# A nanobody against a Burkholderiales universal stress protein

The target is a universal stress protein from Burkholderiales.

Target sequence: MYKRILVPLDGSRFSEEIIPYAAGLAAVHDTDLTFLRVVNTASRKDEAAAYVEQLASAWNARSLCVLAPGDVAQAVLKESDHKPITLLAMTSRGHSGLAEALLGSVAQRVMRDAGGPVLMYHPNGRHDPGHLPVQVNHVMLALDGGTPSETMAGDAARFAQWINADLEVVSVIGSPTAAEIGEASTGEMTSLESSYVRSRAHQLGKQYGVEVNWDTLHGDPAKAITEHVGSRHDIILAMTTRRQDALEAAVLGSVTASCLRTAGVPVLMRLP

Starting nanobody, numbered sequentially along the chain: EVQLVESGGGLVQAGGSLRLSCVASGIDIKLNRVAWYRQPPGNERDWVATINTYNILVADSVKGRFTVSRDNAKNTLYLQMNSLEPEDTATYYCWDKSYVIWGQGTLVTVSS

Backbone model:
């Protein structure tokens, strides 16, 4: 599937937190793993190059250091085009002021302009990335009460097949109102949703040649998905994003944004 | 089905110009990240230029000589190549990143 995994780094330990996952994904097929450091001033280039070279050596990865005055995000996107089948794997924030916004300015631009799936990780302040690649055994496709695009479901299934992981298809049933209880039981709603989720999981498994599991969850979508992930570290969550027109300030739906913030695992996502 | 078809390749003398076209069907290219790549004889595919909704990106090796544009009404991507050099000899491919599809390619030969 991918010929290269490209990891943009900004010199912060926050940006490094995705590296064990990226290395684990690269290890499955000995995929090219490249660390990218972009600087906007020439005086910083030697120090930045030394940083990324040392880090890449520790992970048996390649390093690139690029000088791009004025637009870090465009430099990242431009580098992703040098090899046509490149997965961008990055953190949602680095040194930028992320306290109020989930995505830093580079991550926002990448999500809008990448044209394909991006692997995104929300750093949680663990500053030891470890020395071991994470073996990802599961890709969880979350059907978040909206209609996920066929593109994202296909992306999740192809990704799971590519890394020899199984595909877990989950859907969240919200709590019924008193009127809904009067018309149908909670057990009947669960049975109907389970039939749809099972059928969809089997379709994806057959179409993409991937092992599938399925489940229905209850309650608030983001909380239910995050609790279903639990303390497992060998999972990548696959979710749809919301595309916005010109003047866009945010690129994620509320459920996807909450899962990225709280699930503690990487999220594979793209604009629909 | 989703398809990309390149055309406009041919033989041209050094210093000349060519305009390549990539006609898309089954997708709407105005919302996609679409690119030109080229494969010189016996070499790997090299990136040439990319256009998406917001930006145009051009490889340093062709800066100032090649431009990319699109005609949304015709669902067509263009590559205008000026001041052609023998090292621009390659098969030129159109690429759509969203659907992970290639066109069949069009050959450009630049003679000295």
């Amino acid at each position: 599937m991918y010929k290269r995994i490209l990891v943009p780094l900004d010199g912060s330990r926050f940006s490094e937190e995705i590296i064990p996952y990226a290395a684990g994904l690269a290890a499955v097929h000995d995929t090219d793993l490249t660390f990218l450091r972009v600087v906007n001033t020439a005086s910083r280039k030697d120090e930045a190059a030394a940083y990324v070279e040392q880090l890449a050596s520790a992970w048996n990865a390649r390093s690139l250091c690029v000088l791009a005055p004025g637009d870090v995000a465009q430099a990242v996107l431009k580098e992703s085009d040098h090899k046509p089948i490149t997965l961008l794997a990055m953190t949602s924030r680095g040194h930028s002021g992320l306290a109020e916004a989930l995505l830093g300015s580079v991550a926002q631009r990448v999500m809008r302009d990448a044209g394909g799936p991006v692997l995104m990780y929300h750093p949680n302040g663990r500053h030891d990335p470890g020395h071991l690649p994470v073996q990802v055994n599961h890709v969880m496709l979350a059907l978040d009460g909206g209609t996920p695009s066929e593109t994202m479901a296909g992306d999740a299934a192809r990704f799971a097949q590519w890394i020899n992981a199984d595909l877990e298809v989950v859907s969240v049933i919200g709590s019924p109102t008193a009127a809904e209880i009067g018309e149908a039981s909670t057990g009947e709603m669960t049975s109907l949703e389970s039939s749809y989720v099972r059928s969809r999981a089997h379709q994806l498994g057959k179409q993409y040649g991937v092992e599938v599991n399925w489940d229905t969850l209850h309650g608030d979508p983001a909380k239910a998905i995050t609790e279903h992930v639990g303390s497992r570290h060998d999972i990548i969550l696959a979710m749809t994003t919301r595309r916005q027109d010109a003047l866009e300030a945010a690129v994620l739906g509320s459920v996807t944004a909450s899962c990225l913030r709280t699930a503690g695992v990487p999220v594979l996502m793209r604009l629909p | 089905e989703v398809q990309l078809v390149e055309s406009g390749g041919g033989l041209v003398q050094a210093g000349g110009s060519l305009r390549l076209s990539c006609v898309a069907s089954g997708i709407d290219i105005k919302l996609n990240r679409v690119a030109w790549y080229r494969q010189p004889p016996g070499n790997e595919r090299d990136w040439v230029a990319t256009i998406n909704t917001y930006n145009i990106l051009v490889a340093d090796s062709v800066k100032g000589r090649f431009t990319v544009s699109r005609d949304n009404a015709k669902n067509t991507l263009y590559l205008q190549m000026n001041s052609l050099e023998p090292e621009d000899t390659a098969t030129y491919y159109c690429w759509d990143k969203s659907y992970v599809i290639w066109g069949q390619g069009t050959l450009v030969t630049v003679s000295s």

Every structure and every effect on binding described here comes from computation, not from measurement.

## The CDR2 and CDR3 loops

We begin with Y54M, in the nanobody's CDR2, and predicted binding is unchanged. Tyr54 only grazes the target's Asp113 and Glu248, and methionine finds no lasting partner. There seems to be little here to lose, and the starting design remains the current lead.

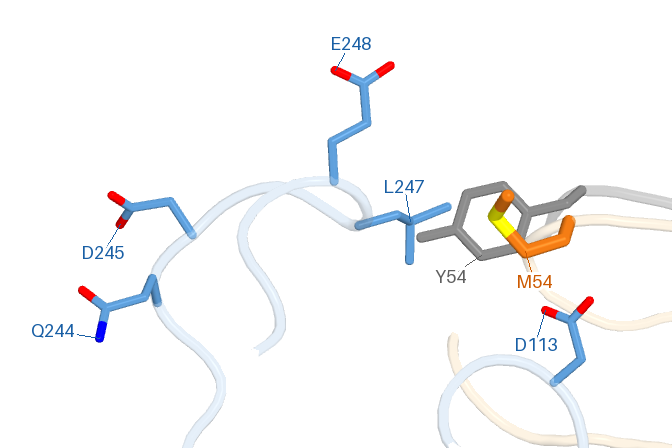
Y54M near the target's Asp113 and Glu248, with the old side chain in gray, the new one in orange and target residues in blue. Each close-up shows one of several predicted models, with close polar atoms joined by dashes; the description keeps to bonds found in a majority of the models.

The next round makes V100F in CDR3, and the predicted effect is positive. Val100 has no consistent contact with the target, whereas phenylalanine lies against the target's Met1, Tyr2, Ile85 and Pro117. This is a largely nonpolar patch, and the likely explanation is that an aromatic ring can cover a surface that valine is too short to reach. The gain comes even though the nanobody's Asn52 loses its hydrogen bond to the backbone of the target's Asp113. We carry Phe100 forward in the current lead.

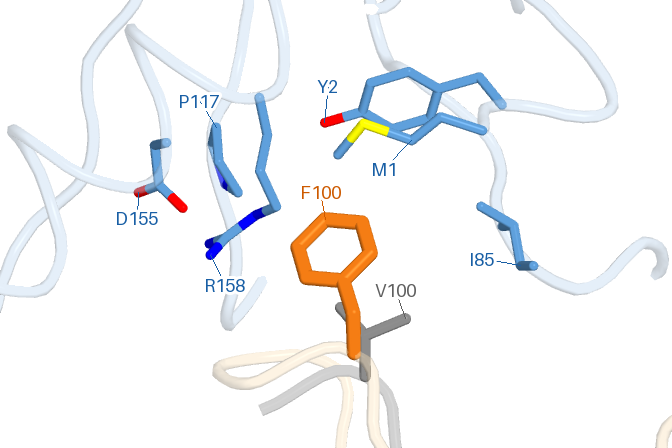
V100F with the target's Met1, Tyr2, Ile85 and Pro117.

## Around the target's Asp81 and its neighbors

With T50Y in CDR2, predicted binding is much weaker. Thr50 sits against the target's Asp81 and hydrogen bonds to it. The tyrosine variant cannot be placed on the target with confidence, so we have no new contacts to read. Tyrosine also has a hydroxyl, but carries it at the far end of a large ring, which probably does not fit where threonine does. Thr50 stays.

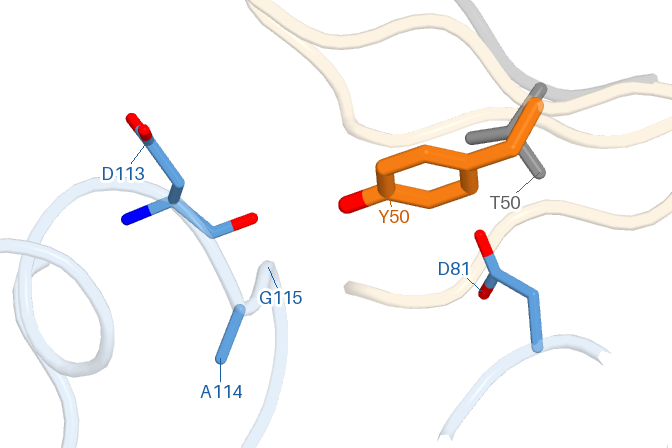
T50Y laid onto the current lead's pose, with the target's Asp81, Asp113, Ala114 and Gly115.

Now we try T50K, and this variant is expected to be a far weaker binder. On paper, lysine could replace threonine's hydrogen bond to the target's Asp81 with a salt bridge, yet no reliable binding arrangement emerges. Complementary charge is apparently not enough when it comes on a long side chain, and we keep threonine.

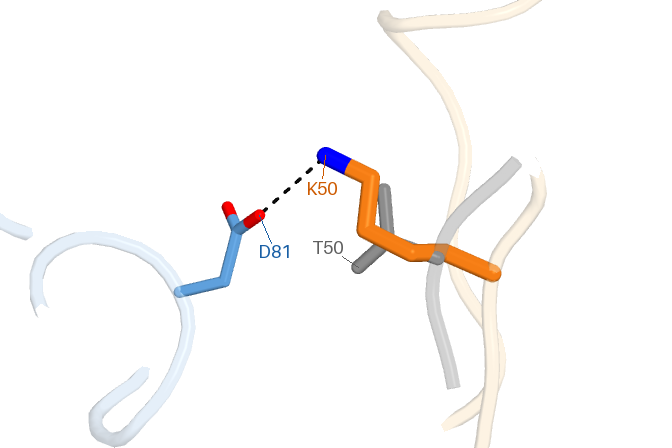
T50K beside the target's Asp81.

Further along CDR2 comes L57Q, for which the predicted effect is strongly negative. In the current lead, Leu57 rests against Gln74 and Lys78 on a target helix. With glutamine, the model no longer settles on a convincing complex. Although those target residues have polar tips, their stems are hydrocarbon, and leucine plausibly covers them better than an amide does. Leu57 is retained.

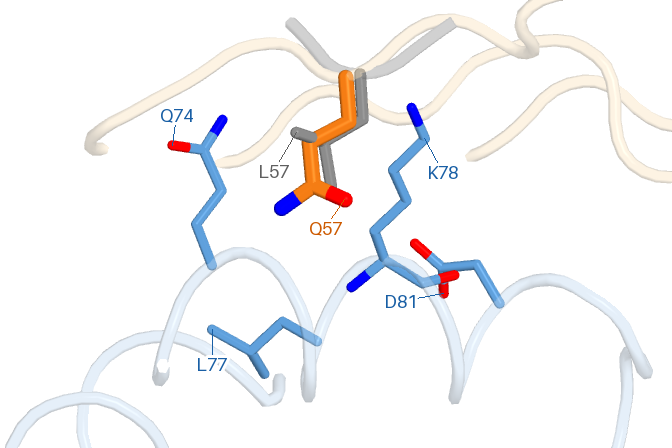
L57Q with the target's Gln74, Leu77, Lys78 and Asp81.

We move to CDR1 for R33W, and predicted binding is reduced. Arg33 donates a hydrogen bond to the backbone of the target's Asp113 and lies along its Ala114 and Gly115. The tryptophan variant's position on the target is uncertain. A rigid, neutral ring system may be a poor stand-in for a flexible, positively charged donor so close to the target's acidic residues. The current lead keeps arginine.

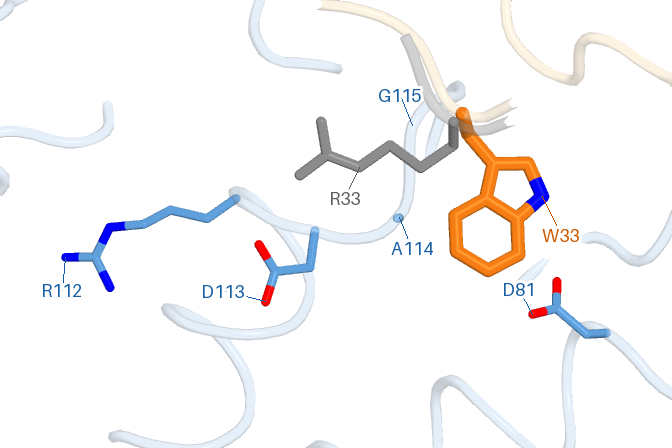
R33W laid onto the current lead's pose, with the target's Asp81 and Arg112 through Gly115.

## Along the target's Arg112 to Gly115

Back in CDR2, Y54W leaves predicted binding about where it is. Tyrosine only brushes the target's Asp113, while tryptophan leans against its Arg112, and the nanobody's Leu57 picks up contact with the target's Leu77. These additions bring no clear benefit, which reminds us that more contact need not mean a better design. The substitution is not adopted.

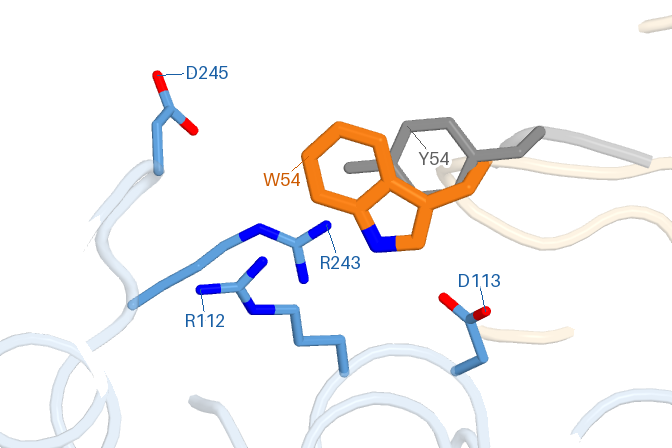
Y54W with the target's Arg112, Asp113, Arg243 and Asp245.

In CDR3 we make S98N, and predicted binding is improved. Ser98 hydrogen bonds to the backbone of the target's Gly115 through both its side chain and its own backbone, and its backbone also bonds to the target's Arg270. Asparagine gives up the backbone-to-backbone bond, keeps the others, and fits snugly against Gly115. Elsewhere, the nanobody's Arg33 gains a hydrogen bond to the backbone of the target's Leu77.

Glycine leaves the backbone exposed, so a slightly larger polar side chain may cover it better while still bonding to it, though the contacts do not settle the cause. Asn98 joins Phe100 in the current lead.

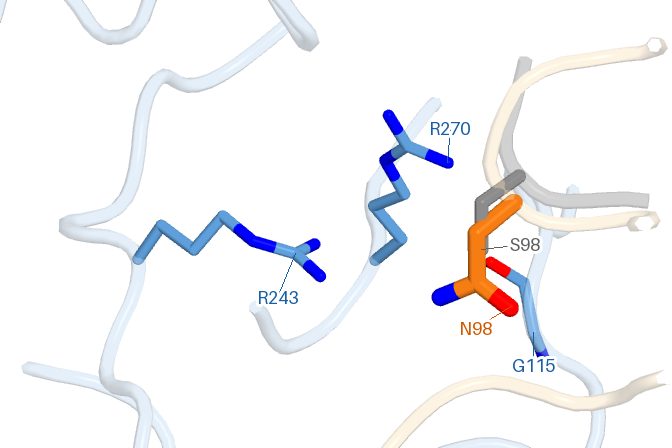
S98N with the target's Gly115, Arg243 and Arg270.

The following round brings N52S in CDR2, and predicted binding is much stronger. In the current lead, Asn52 is once again hydrogen bonded to the backbone of the target's Asp113. Serine bonds to that aspartate's side chain instead. Its neighbors in the nanobody respond too: Arg33 gains a salt bridge with Asp113, and Asn55 gains a hydrogen bond to the target's Gln74.

A reasonable reading is that the short hydroxyl suits the carboxylate and leaves room for the surrounding polar groups to engage. We add Ser52 to the current lead.

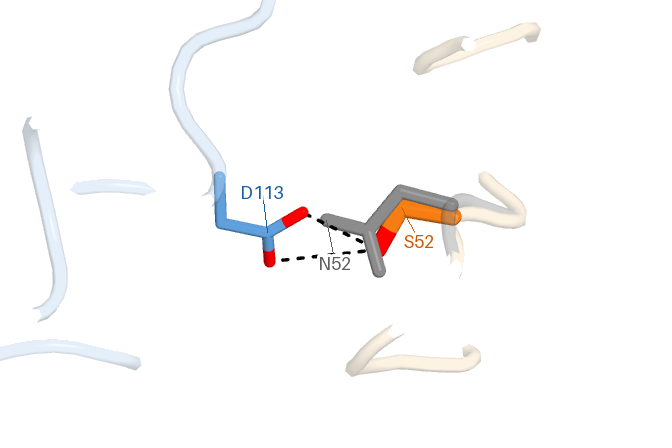
N52S beside the target's Asp113.

## Between the target's Asp81 and Asp113

We return to CDR2 position 50 with T50D, and the predicted effect is strongly negative. Threonine's hydrogen bond and close fit with the target's Asp81 give way to a complex that cannot be modelled dependably. Aspartate is close to threonine in size, so bulk is an unlikely cause. More probably, the trouble is replacing a hydrogen bond donor with a negative charge that faces another negative charge. We stay with Thr50.

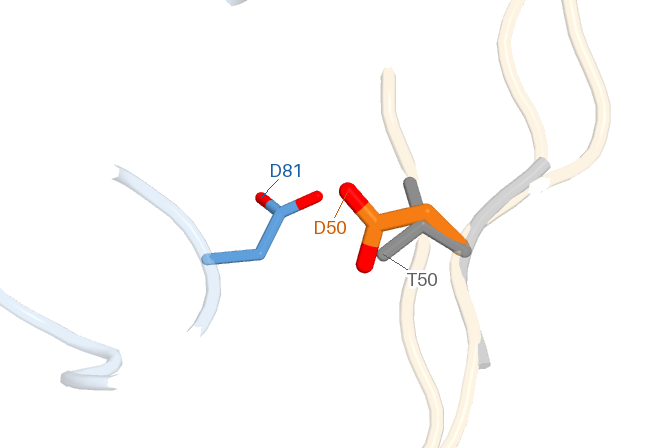
T50D laid onto the current lead's pose, with the target's Asp81.

With the opposite charge, T50R, predicted binding is greatly reduced. This time we can see how the variant sits. Where threonine makes a hydrogen bond, arginine forms a salt bridge with the target's Asp81, still touches it closely, and reaches the backbone of Asp113. But the whole nanobody shifts. Its Arg33 loses the salt bridges to Asp81 and Asp113 and the bond to the Asp113 backbone, ending up near the target's like-charged Arg270.

New contacts from the nanobody's Ser52 to the target's Asp113, and from its Thr53 to the backbone of the target's Arg112, evidently do not compensate. Arg50 appears to take over partners that Arg33 already serves, so we keep threonine.

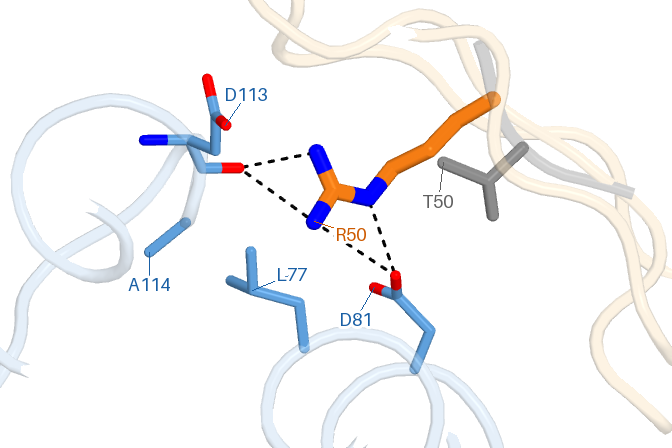
T50R with the target's Leu77, Asp81, Asp113 and Ala114.

Turning to CDR1, R33N is expected to give a much weaker binder. Arg33 now bridges the target's Asp81 and Asp113, bonds to the Asp113 backbone and touches Ala114. With asparagine, no trustworthy pose is found. An amide can donate hydrogen bonds, but presumably lacks the reach and charge to hold both aspartates. Arginine remains.

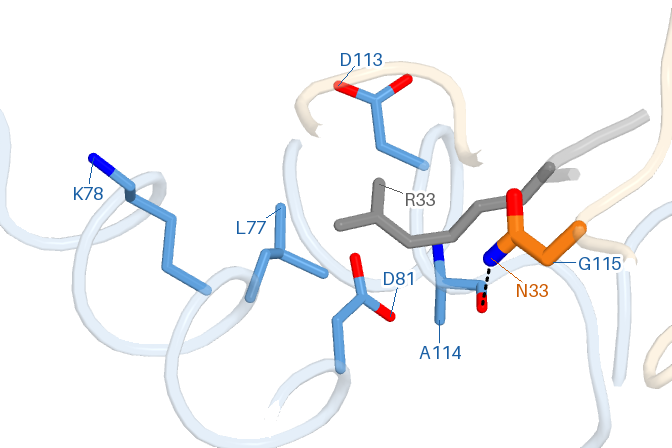
R33N with the target's Leu77, Lys78, Asp81, Asp113, Ala114 and Gly115.

For R33G, predicted binding is far weaker. Glycine removes the side chain that makes those salt bridges, may loosen the loop, and leaves the docking uncertain. Taken with tryptophan and asparagine, this suggests that the position depends on a long, positively charged group. The current lead is unaltered.

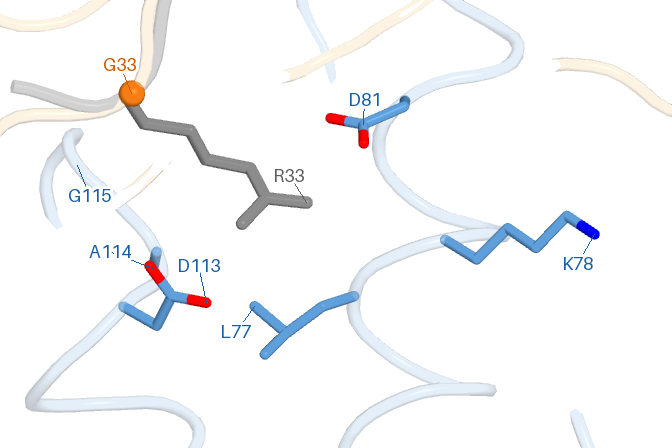
R33G laid onto the current lead's pose, with the target's Leu77, Lys78, Asp81, Asp113, Ala114 and Gly115.

## CDR2 beside the target's Arg112

With Y54A, the predicted effect is neutral. In the current lead, Tyr54 lies against the target's Arg112 and Asp113, while alanine keeps only the Asp113 contact. Since methionine, tryptophan and alanine all fare about as well as tyrosine, this side chain probably contributes little. Tyr54 stays.

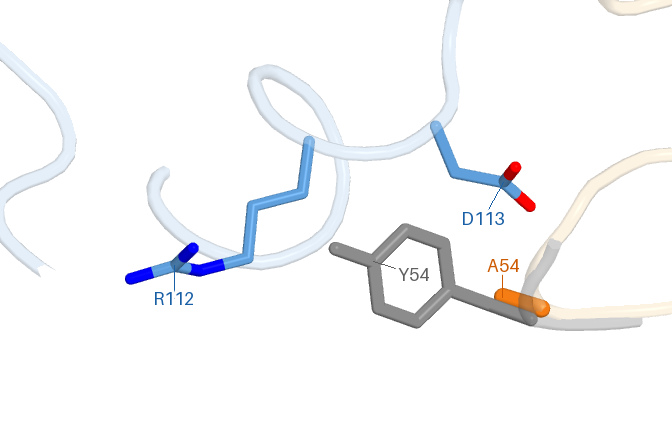
Y54A with the target's Arg112 and Asp113.

## What this target wants from a binder

The best design overall carries N52S, S98N and V100F. It is expected to be a much stronger binder than the starting nanobody, and its interface is modelled with confidence.

Final sequence: EVQLVESGGGLVQAGGSLRLSCVASGIDIKLNRVAWYRQPPGNERDWVATISTYNILVADSVKGRFTVSRDNAKNTLYLQMNSLEPEDTATYYCWDKNYFIWGQGTLVTVSS

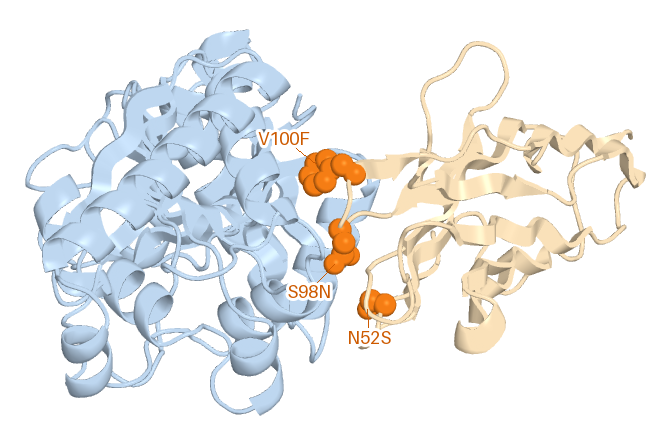
The whole final complex, with the target in pale blue, the nanobody in pale orange and the side chains that differ from the start as orange spheres.

The predictions favor a closely fitted polar network around the target's Asp81 and Asp113. The nanobody needs a long cation, Arg33, to span them, with small hydroxyl side chains alongside: Thr50 for Asp81 and Ser52 for Asp113. They also favor a compact amide, Asn98, against the target's Gly115 backbone.

Nonpolar contacts complete the picture, with an aromatic Phe100 on the target's Met1, Tyr2, Ile85 and Pro117, and an aliphatic Leu57 against its Gln74 and Lys78. The nanobody's Tyr37, Trp47, Trp95 and Trp102 cover the target's surface from Lys78 to Ile85, and its Asp60 pairs with Lys78, though no round tests their importance.

The predictions argue against bulk or charge of either sign at nanobody position 50, against losing Arg33, and against a polar amide at position 57. Position 54 tolerates every replacement tried but rewards none. Above all, they favor judging a substitution by its effect on the neighbors, since an attractive new salt bridge can cost the network already in place.